Target sequence (Clan AA aspartic protease from a Chloroflexota bacterium): MDGVMSAIREPVVPLGLFGGTSVRFVDAVIDTAFTGWLTLPPEIVADMGLRSAGVRHGALADGREVAFDSYYVTVMLDGDPHRVIAQVAPPPALAGMELFDGYVICIEDSPGGAVTIRPS

Starting nanobody sequence: QVQLQESGGGLVQAGGSLRLSCAASGSILSIDDMGWYRQAPGKQRELLASIFGDRRIDYADSVKDRFTISRDNAKNTVYLQINSLKPEDTAVYYCNSNVLLTLIDDEDYWGQGTQVTVSS

Modelled complex:
């Protein structure tokens, strides 16, 4: 699957999301400091009608363990559905390292540069 | 129609151990999330442990040194090993699962509960 480096040098990938009452495409920023699967803005969670996975723990960038409202969602990676738990957080949506387990991420670090995600 | 059935409860002396089991049956695409709760008389139901996929385990702080959750995907079964039992562990223990019925449809299911009674 393919993404692009934004004008502010964030690696952005479009994700197909399945769950609740809908199918949606969301641009997510790849964040190598985030060890979970996915964060989603509360508006997207509500609009999709995702089912709650309860409150679960995740790590902040400073290493603190924090509880997040969490929701079940299916993410399409390279045409394969992956069931994950998304944490609710302010925009932008973040794609974490757990989501890309078993994948190689290549980034051309310039605005408009290619971002590629392939099985390892 | 998915059903969850707990077993393995009973009367045990303080300091003892039990292994609780929860088996899922019915028409299911996959079981991604399974968890254990308990409710003592006059108290609210509390989350003890959950397992998402093969390795994403979360424990309540109150039990993390004594309880161990595990699963057998071939049997659609989750286990809770409860060690060093204390009278305050006396409760009805419930299995919960979020079950994927189709690619996008999921449901929460609860078992009937199994009684654990710890005598001093």
């Amino acid at each position: 699957m393919d993404g692009v480096m934004s004008a502010i040098r964030e690696p952005v990938v479009p994700l197909g999301l399945f769950g609740g009452t809908s199918v949606r495409f969301v641009d997510a920023v790849i964040d190598t400091a985030f060890t979970g699967w996915l964060t989603l803005p509360p508006e997207i969670v509500a609009d999709m009608g995702l089912r709650s996975a309860g409150v679960r723990h995740g790590a902040l960038a400073d290493g603190r363990e924090v509880a997040f409202d969490s929701y079940y969602v299916t993410v399409m990676l390279d045409g394969d559905p992956h069931r994950v738990i998304a944490q609710v957080a302010p925009p932008p949506a973040l794609a974490g390292m757990e989501l890309f387990d078993g994948y190689v991420i290549c980034i051309e670090d310039s605005p408009g540069g290619a971002v590629t995600i392939r099985p390892s | 129609q998915v059903q969850l059935q707990e077993s393995g409860g009973g009367l045990v002396q303080a300091g003892g151990s039990l292994r609780l089991s929860c088996a899922a049956s019915g028409s299911i695409l996959s079981i991604d999330d399974m968890g254990w709760y308990r409710q003592a008389p006059g108290k609210q139901r509390e989350l003890l442990a959950s397992i998402f996929g093969d390795r994403r385990i979360d424990y309540a702080d109150s039990v993390k040194d004594r309880f161990t959750i595990s699963r057998d995907n071939a049997k659609n079964t989750v286990y809770l090993q409860i060690n060093s039992l204390k009278p305050e562990d006396t409760a009805v223990y419930y299995c919960n699962s979020n079950v994927l019925l189709t690619l996008i449809d999921d449901e929460d299911y609860w078992g009937q509960g199994t009684q654990v009674t710890v005598s001093s």

The site lay mainly on the target's strands. It combined hydrophobic surface (F18, Y72, P81, V84, I85 and the loop residue W37) with basic R51, R56 and R83, polar H57 and T74, and acidic E98 on a helix. Numbering is sequential along each chain and follows no antibody scheme.

In the starting nanobody, F52 of CDR2 lay against target W37, Y72, R83, V84 and I85. Binder D32, D33 and D106 formed salt bridges with the target's arginines, while the binder's own R56 paired with target E98. CDR3 supplied further packing through N98, L100, L103 and I104.

Each step mutated the parent sequence, the best design up to that point, and was compared with it. All structures and outcomes were computed, and none was confirmed by experiment.

## Step 1: L100R, D108Y

L100R with D108Y was predicted to diminish binding, and the parent sequence was kept. Binder L100 had rested against target R83, while D108 had only grazed target R51. The variant could not be placed reliably, so its contacts were unknown. An arginine beside R83 may have caused charge repulsion, although the mutations were not tested apart.

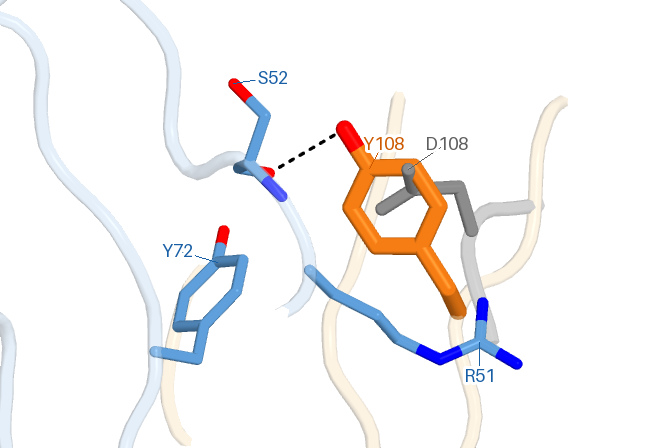
D108Y near target R51, S52 and Y72, with the old side chain gray, the new one orange and target residues blue. In every panel, a dashed line is a polar contact in that particular model; a bond that most other predictions lack is treated as absent in the text.

## Step 2: N98W, L100T, D108R

N98W, L100T and D108R produced a large predicted loss and were discarded. Binder N98 had packed against target Y72 and hydrogen-bonded to R83, which binder L100 also touched. No dependable binding mode emerged. Tryptophan may have been too bulky at position 98, and R108 would have brought positive charge near target R51.

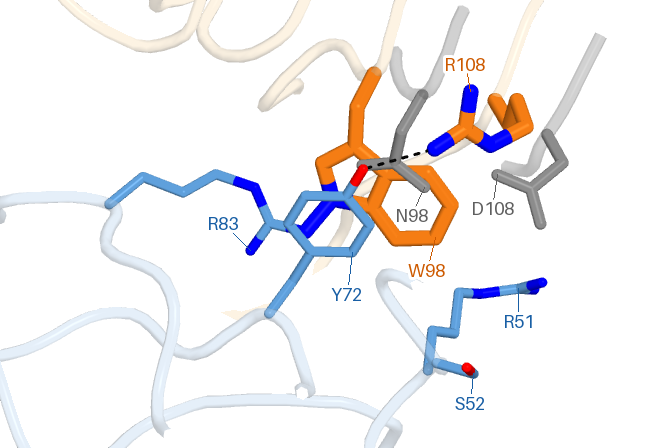
N98W and D108R with target R51, Y72 and R83.

## Step 3: D32W, N98I, E107W

Predicted affinity decreased sharply with D32W, N98I and E107W, so the parent sequence stood. The mutations removed the groups through which binder D32 salt-bridged and N98 hydrogen-bonded to target R83; E107 had only brushed target R51. The new geometry was uncertain, but trading polar groups for hydrophobic ones plausibly suited this arginine-rich surface poorly.

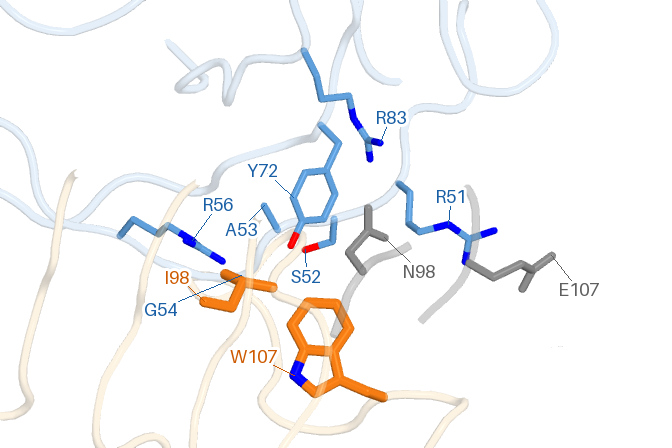
E107W and N98I, overlaid on the parent's pose, near target R51, R56, Y72 and R83.

## Step 4: D32S, S50A, E107G

D32S, S50A and E107G were predicted to destabilize the complex strongly and were dropped. Binder D32 had paired with target R83, whereas S50 and E107 had made marginal contact with target R56 and R51, respectively. The variant had no trustworthy pose. Stripping carboxylates and a hydroxyl from the vicinity of these arginines may have weakened polar complementarity.

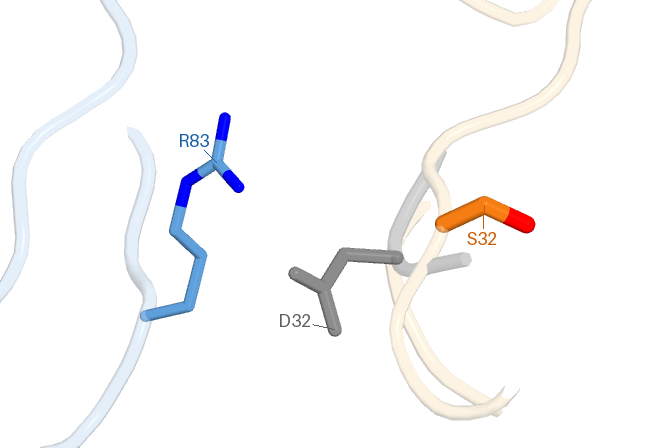
D32S, overlaid on the parent's pose, beside target R83.

## Step 5: F52L, D108N

A large predicted loss followed F52L and D108N, and neither was kept. Binder F52 had covered the target patch of W37, Y72, R83, V84 and I85, while D108 had scarcely reached target R51. New contacts could not be assigned. Loss of the broad, flat ring seemed the likelier cause, since leucine offers less surface for packing.

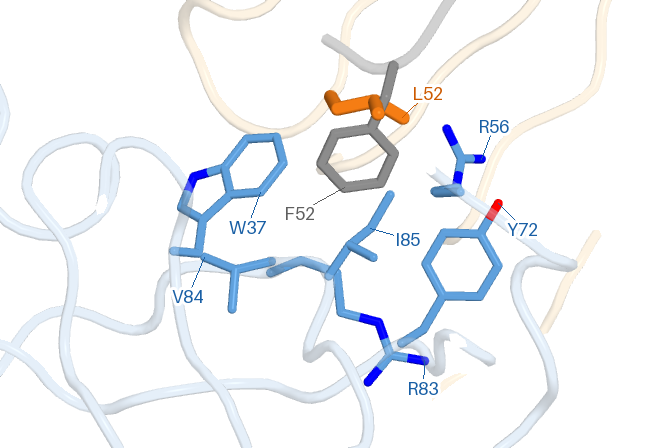
F52L among target W37, Y72, R83, V84 and I85.

## Step 6: D32N, R56H, D105E

D32N, R56H and D105E were predicted to boost binding, and the variant became the parent sequence. Binder H56 stayed against target W37 and exchanged the arginine's salt bridge to target E98 for packing and a hydrogen bond. N32 gave up the salt bridge to target R83, position 105 remained without a steady contact, and binder I104 gained packing on target V23. A compact, largely neutral histidine may have fitted better beside W37, but its contribution was not isolated.

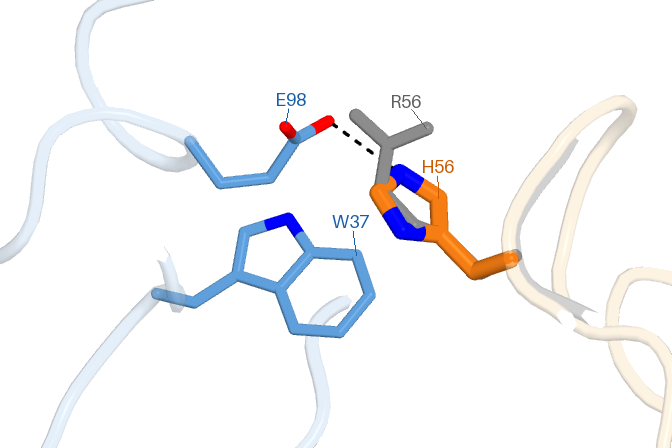
Binder R56H with target W37 and E98.

## Step 7: L103F, D106Y

L103F and D106Y left predicted affinity about the same and were not adopted. Binder position 103 kept its contact with target P81 but traded F18 for M76. Y106 still lay against target R83, yet lost the aspartate's salt bridges to R51 and R83 and the backbone hydrogen bond with R51. Binder I104 also left target V23. The contacts did not explain why these losses cost so little.

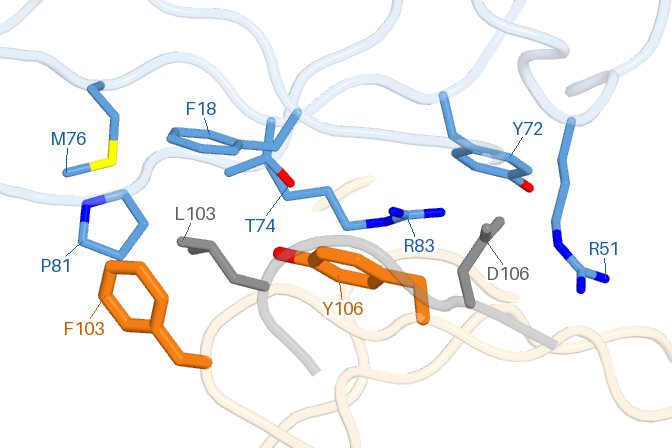
D106Y and L103F with target F18, R51, M76, P81 and R83.

## Step 8: F52V, H56Y

F52V with H56Y was predicted to diminish binding greatly, leaving the parent sequence in place. Binder F52 and H56 had both contacted target W37, and H56 had hydrogen-bonded to target E98. No reliable arrangement was found for the variant. Valine was probably too short to span the patch beneath F52, although this step alone could not separate the mutations.

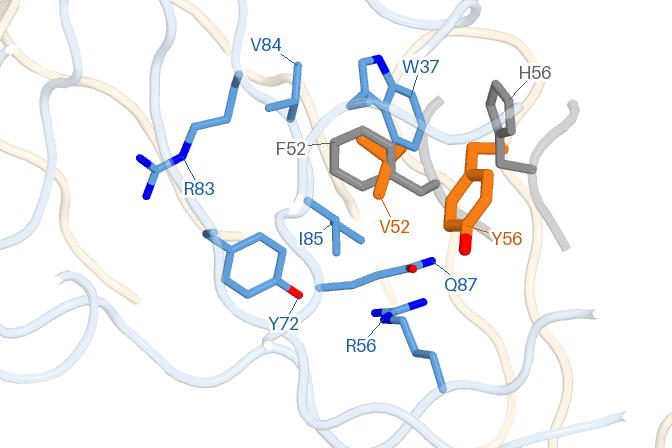
F52V and H56Y with target W37, Y72, R83 and I85.

## Step 9: H56Y, I104W, D108E

H56Y, I104W and D108E made no appreciable difference to predicted binding, and the parent sequence was retained. Binder Y56 kept target W37 but left E98, instead packing against I85 and hydrogen-bonding to the H57 backbone. W104 held target F18 without G19 or V23. E108 lost the salt bridge that D108 had made with target R51 in this parent, and binder N32 settled against target R83. Tolerance of Y56 here pointed to F52V as the main liability in step 8.

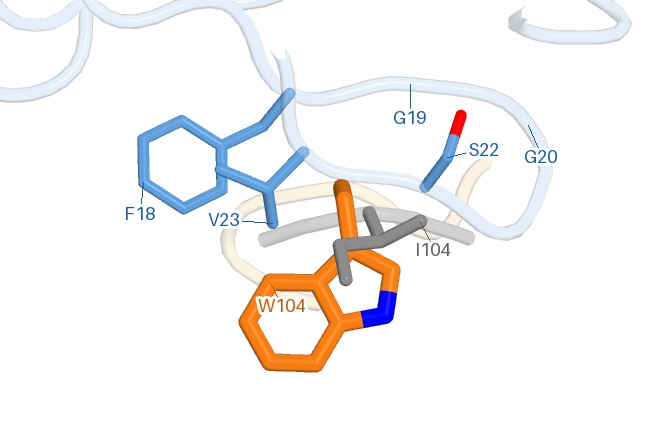
I104W near target F18, G19 and V23.

## Step 10: D33F, F52I, Y59L

With D33F, F52I and Y59L, predicted affinity decreased steeply, and the variant was set aside. Binder D33 had salt-bridged target R56 and hydrogen-bonded to Y72, and binder Y59 had made a backbone hydrogen bond with target H57. The resulting pose was too uncertain to interpret. Phenylalanine could not reproduce the polar bonds of D33, and isoleucine lacked the ring of F52; either may have contributed.

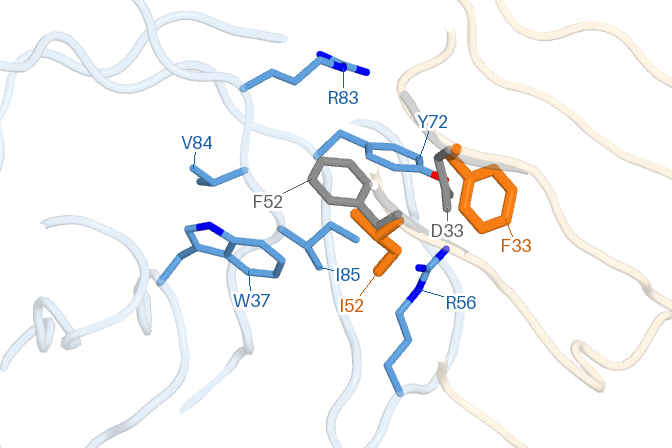
F52I and D33F, overlaid on the parent's pose, with target W37, R56, Y72 and I85.

## Step 11: N98W, L103M, E107D

N98W, L103M and E107D gave a large predicted loss and were rejected. In the parent, binder N98 had engaged target Y72 and R83, L103 had lain against target F18 and P81, and E107 had skimmed target R51. The variant's contacts could not be established. Because step 2 shared N98W, crowding at that position was a reasonable suspicion.

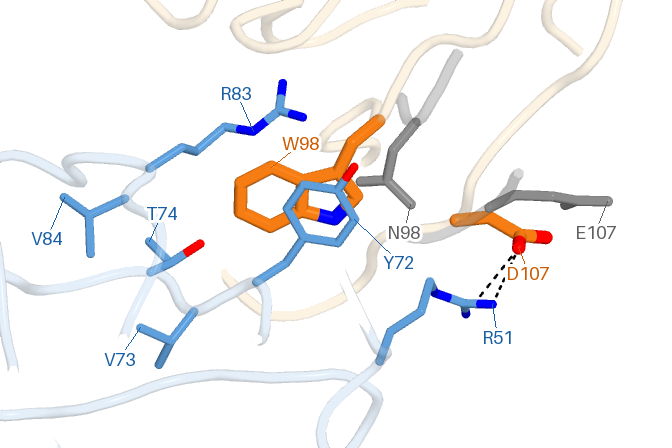
N98W and E107D with target R51, Y72, T74 and R83.

## Step 12: T102S, I104L

Predicted affinity increased with T102S and I104L, and both were carried forward. Neither threonine nor serine at binder position 102 touched the target consistently. L104 kept the isoleucine's packing against target F18 but not G19 or V23, while binder N32 came to rest on target R83. These contacts offered no clear explanation; a subtle adjustment of CDR3 shape was one possibility.

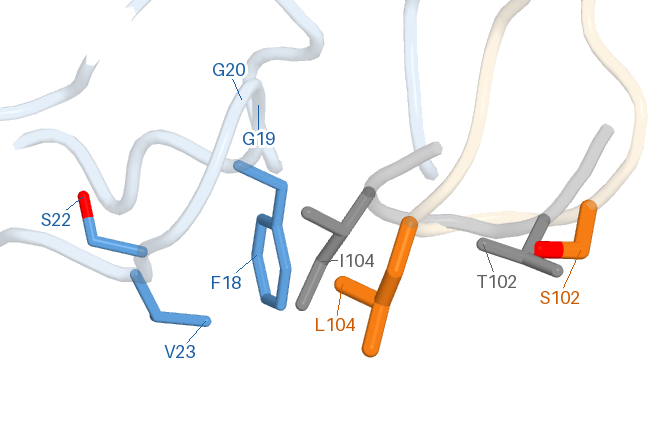
I104L and T102S with target F18, G19 and V23.

## Step 13: S50A, D58Q, L100F

S50A, D58Q and L100F were predicted to destabilize the complex severely, so the parent sequence remained. Binder S50 had hydrogen-bonded to target R56. Binder D58 had packed against that arginine and hydrogen-bonded to target H57, including its backbone, while L100 had touched target R83. No credible pose was obtained. Removing both a hydroxyl and a negative charge beside target R56 may have undermined this polar network.

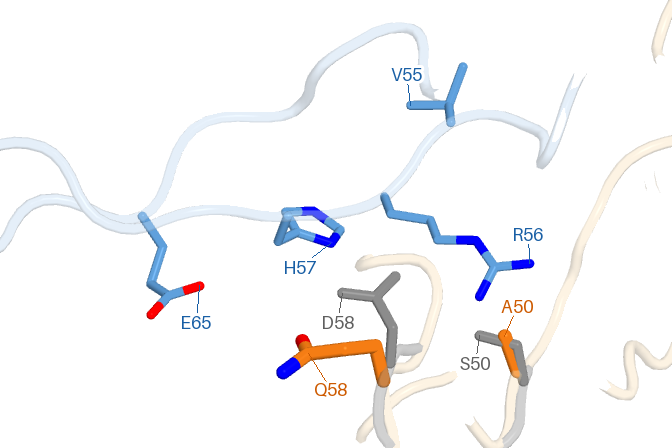
D58Q and S50A, overlaid on the parent's pose, near target V55, R56 and H57.

## Step 14: R55K, Y59T, L104Y

R55K, Y59T and L104Y led to a predicted loss and were not kept. Binder R55 had salt-bridged target E98 and D101, which K55 hardly reached. T59 lacked the backbone hydrogen bond with target H57, which also lost packing from binder D58 and a hydrogen bond from binder D61. Y104, like leucine, lay against target F18. Looser contact around H57 may have contributed, as may the missing salt bridges.

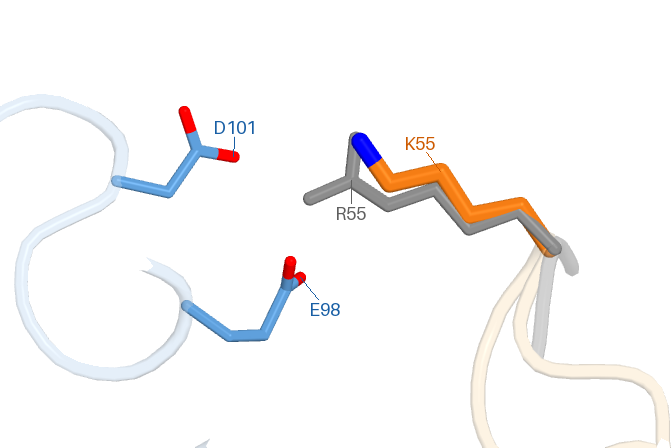
R55K with target E98 and D101.

## Step 15: R55K, D58E, L100Y

R55K, D58E and L100Y were predicted to stabilize the complex and entered the parent sequence. Binder Y100 preserved the leucine's packing against target R83 and added a hydrogen bond to T74. E58 still packed against target R56 and hydrogen-bonded to H57, though it no longer packed on that histidine. K55 had no steady contact, suggesting that the R55 salt bridges were dispensable.

Elsewhere, target R83 gained hydrogen bonds with binder S30 and, through backbone, L103, while losing N32 packing and the N98 hydrogen bond. Binder D61 gained packing on target H57, and L103 left target P81. Tyrosine's pairing of a ring with a hydroxyl may have helped, but no mutation could be credited alone.

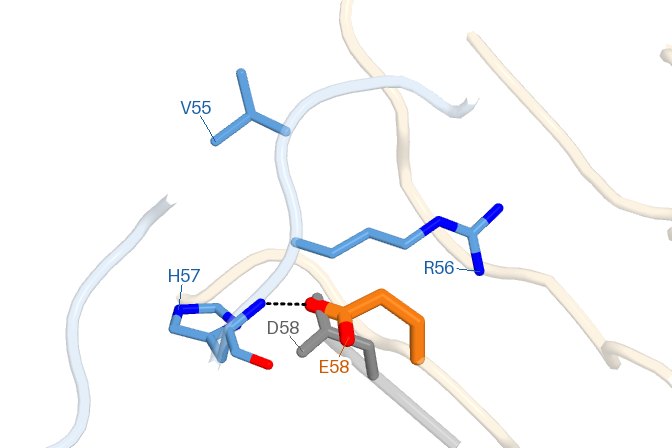
D58E beside target V55, R56 and H57.

## Step 16: S50D, N98G, Y100H

S50D, N98G and Y100H were predicted to diminish binding markedly and were discarded. Binder S50 and Y100 had hydrogen-bonded to target R56 and T74, respectively, and N98 had rested on target Y72. The variant could not be positioned with confidence. Glycine removed side-chain packing and may have loosened CDR3, while histidine may have fallen short of T74. Any attraction between D50 and target R56 did not compensate.

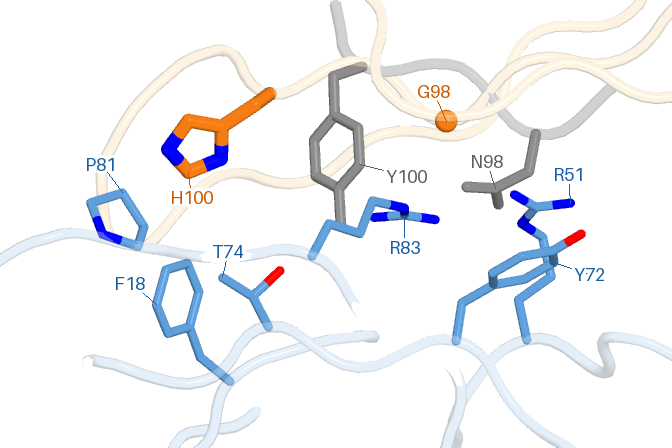
Y100H and N98G with target Y72, T74, P81 and R83.

## Step 17: S30D, N98I

S30D with N98I brought a large predicted loss, and the parent sequence was unchanged. Binder D30 turned a hydrogen bond with target R83 into a salt bridge, N32 regained packing on R83, and I98 contacted target R51 as well as Y72. However, framework residue L47 lost target R56, and D61 lost its packing and hydrogen bond with target H57. A nonpolar side chain next to R51, or a shift that disengaged the framework, may have outweighed the added contacts.

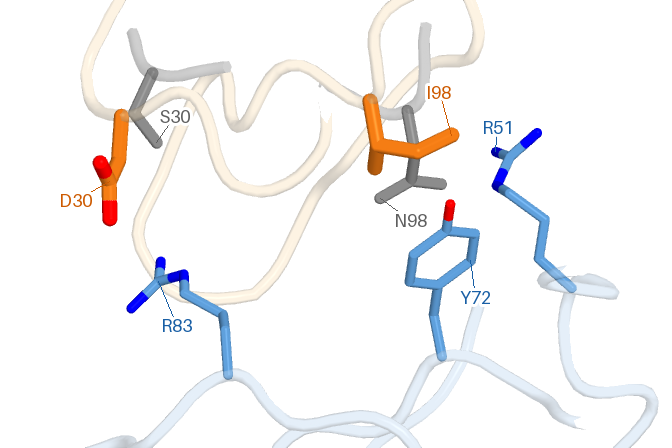
N98I and S30D with target R51, Y72 and R83.

## Step 18: L29E, N98D

Predicted binding was essentially unchanged by L29E and N98D, which were not adopted. Binder position 29 made no steady contact before or after. D98 stayed on target Y72 and formed salt bridges with R51 and R83. Binder N32 and L47 gained packing on target R83 and G54, respectively, but S30 and F52 lost their contacts with R83, and Y100 traded its hydrogen bond to target T74 for packing. These changes may have cancelled out.

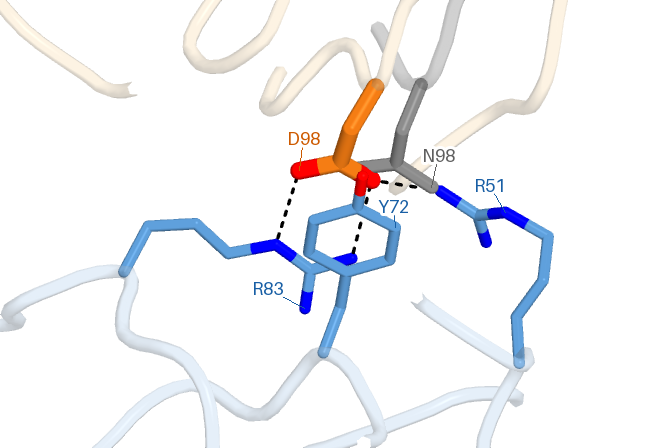
N98D with target R51, Y72 and R83.

## The best design and what the target favored

The best design came from step 15 and carried D32N, R55K, R56H, D58E, L100Y, T102S, I104L and D105E. It showed a large predicted gain over the start, with an interface modelled at moderate confidence.

Final nanobody sequence: QVQLQESGGGLVQAGGSLRLSCAASGSILSINDMGWYRQAPGKQRELLASIFGDKHIEYADSVKDRFTISRDNAKNTVYLQINSLKPEDTAVYYCNSNVYLSLLEDEDYWGQGTQVTVSS

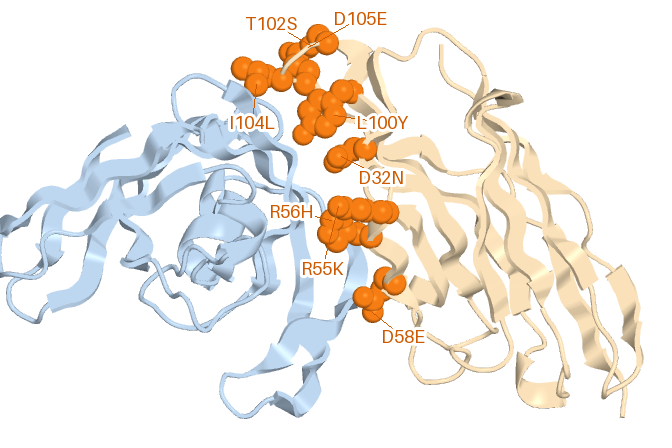
The final complex, with the target pale blue, the binder pale orange and side chains that differ from the start as orange spheres.

Because mutations always came in groups, preferences at single positions remained inferences. The predictions favored an aromatic anchor, binder F52, on the target patch around W37, Y72 and I85, with H56 alongside reaching target W37 and E98. In CDR3 they favored Y100 against target T74 and R83, leucine at 104 on target F18, and a small polar asparagine or aspartate at 98 against target Y72.

Around this core, the favored design offered acidic and polar partners: binder D33 and S50 for target R56, E58 and D61 for target H57, and S30 for target R83. Binder D106 and E107 paired with target R51, although the salt bridges from positions 32, 55 and 106 appeared expendable. The predictions disfavored variants with an aliphatic residue at binder position 52, with tryptophan, isoleucine or glycine at 98, with replacements of D33, S50 or Y59, or with new arginines facing the target's own.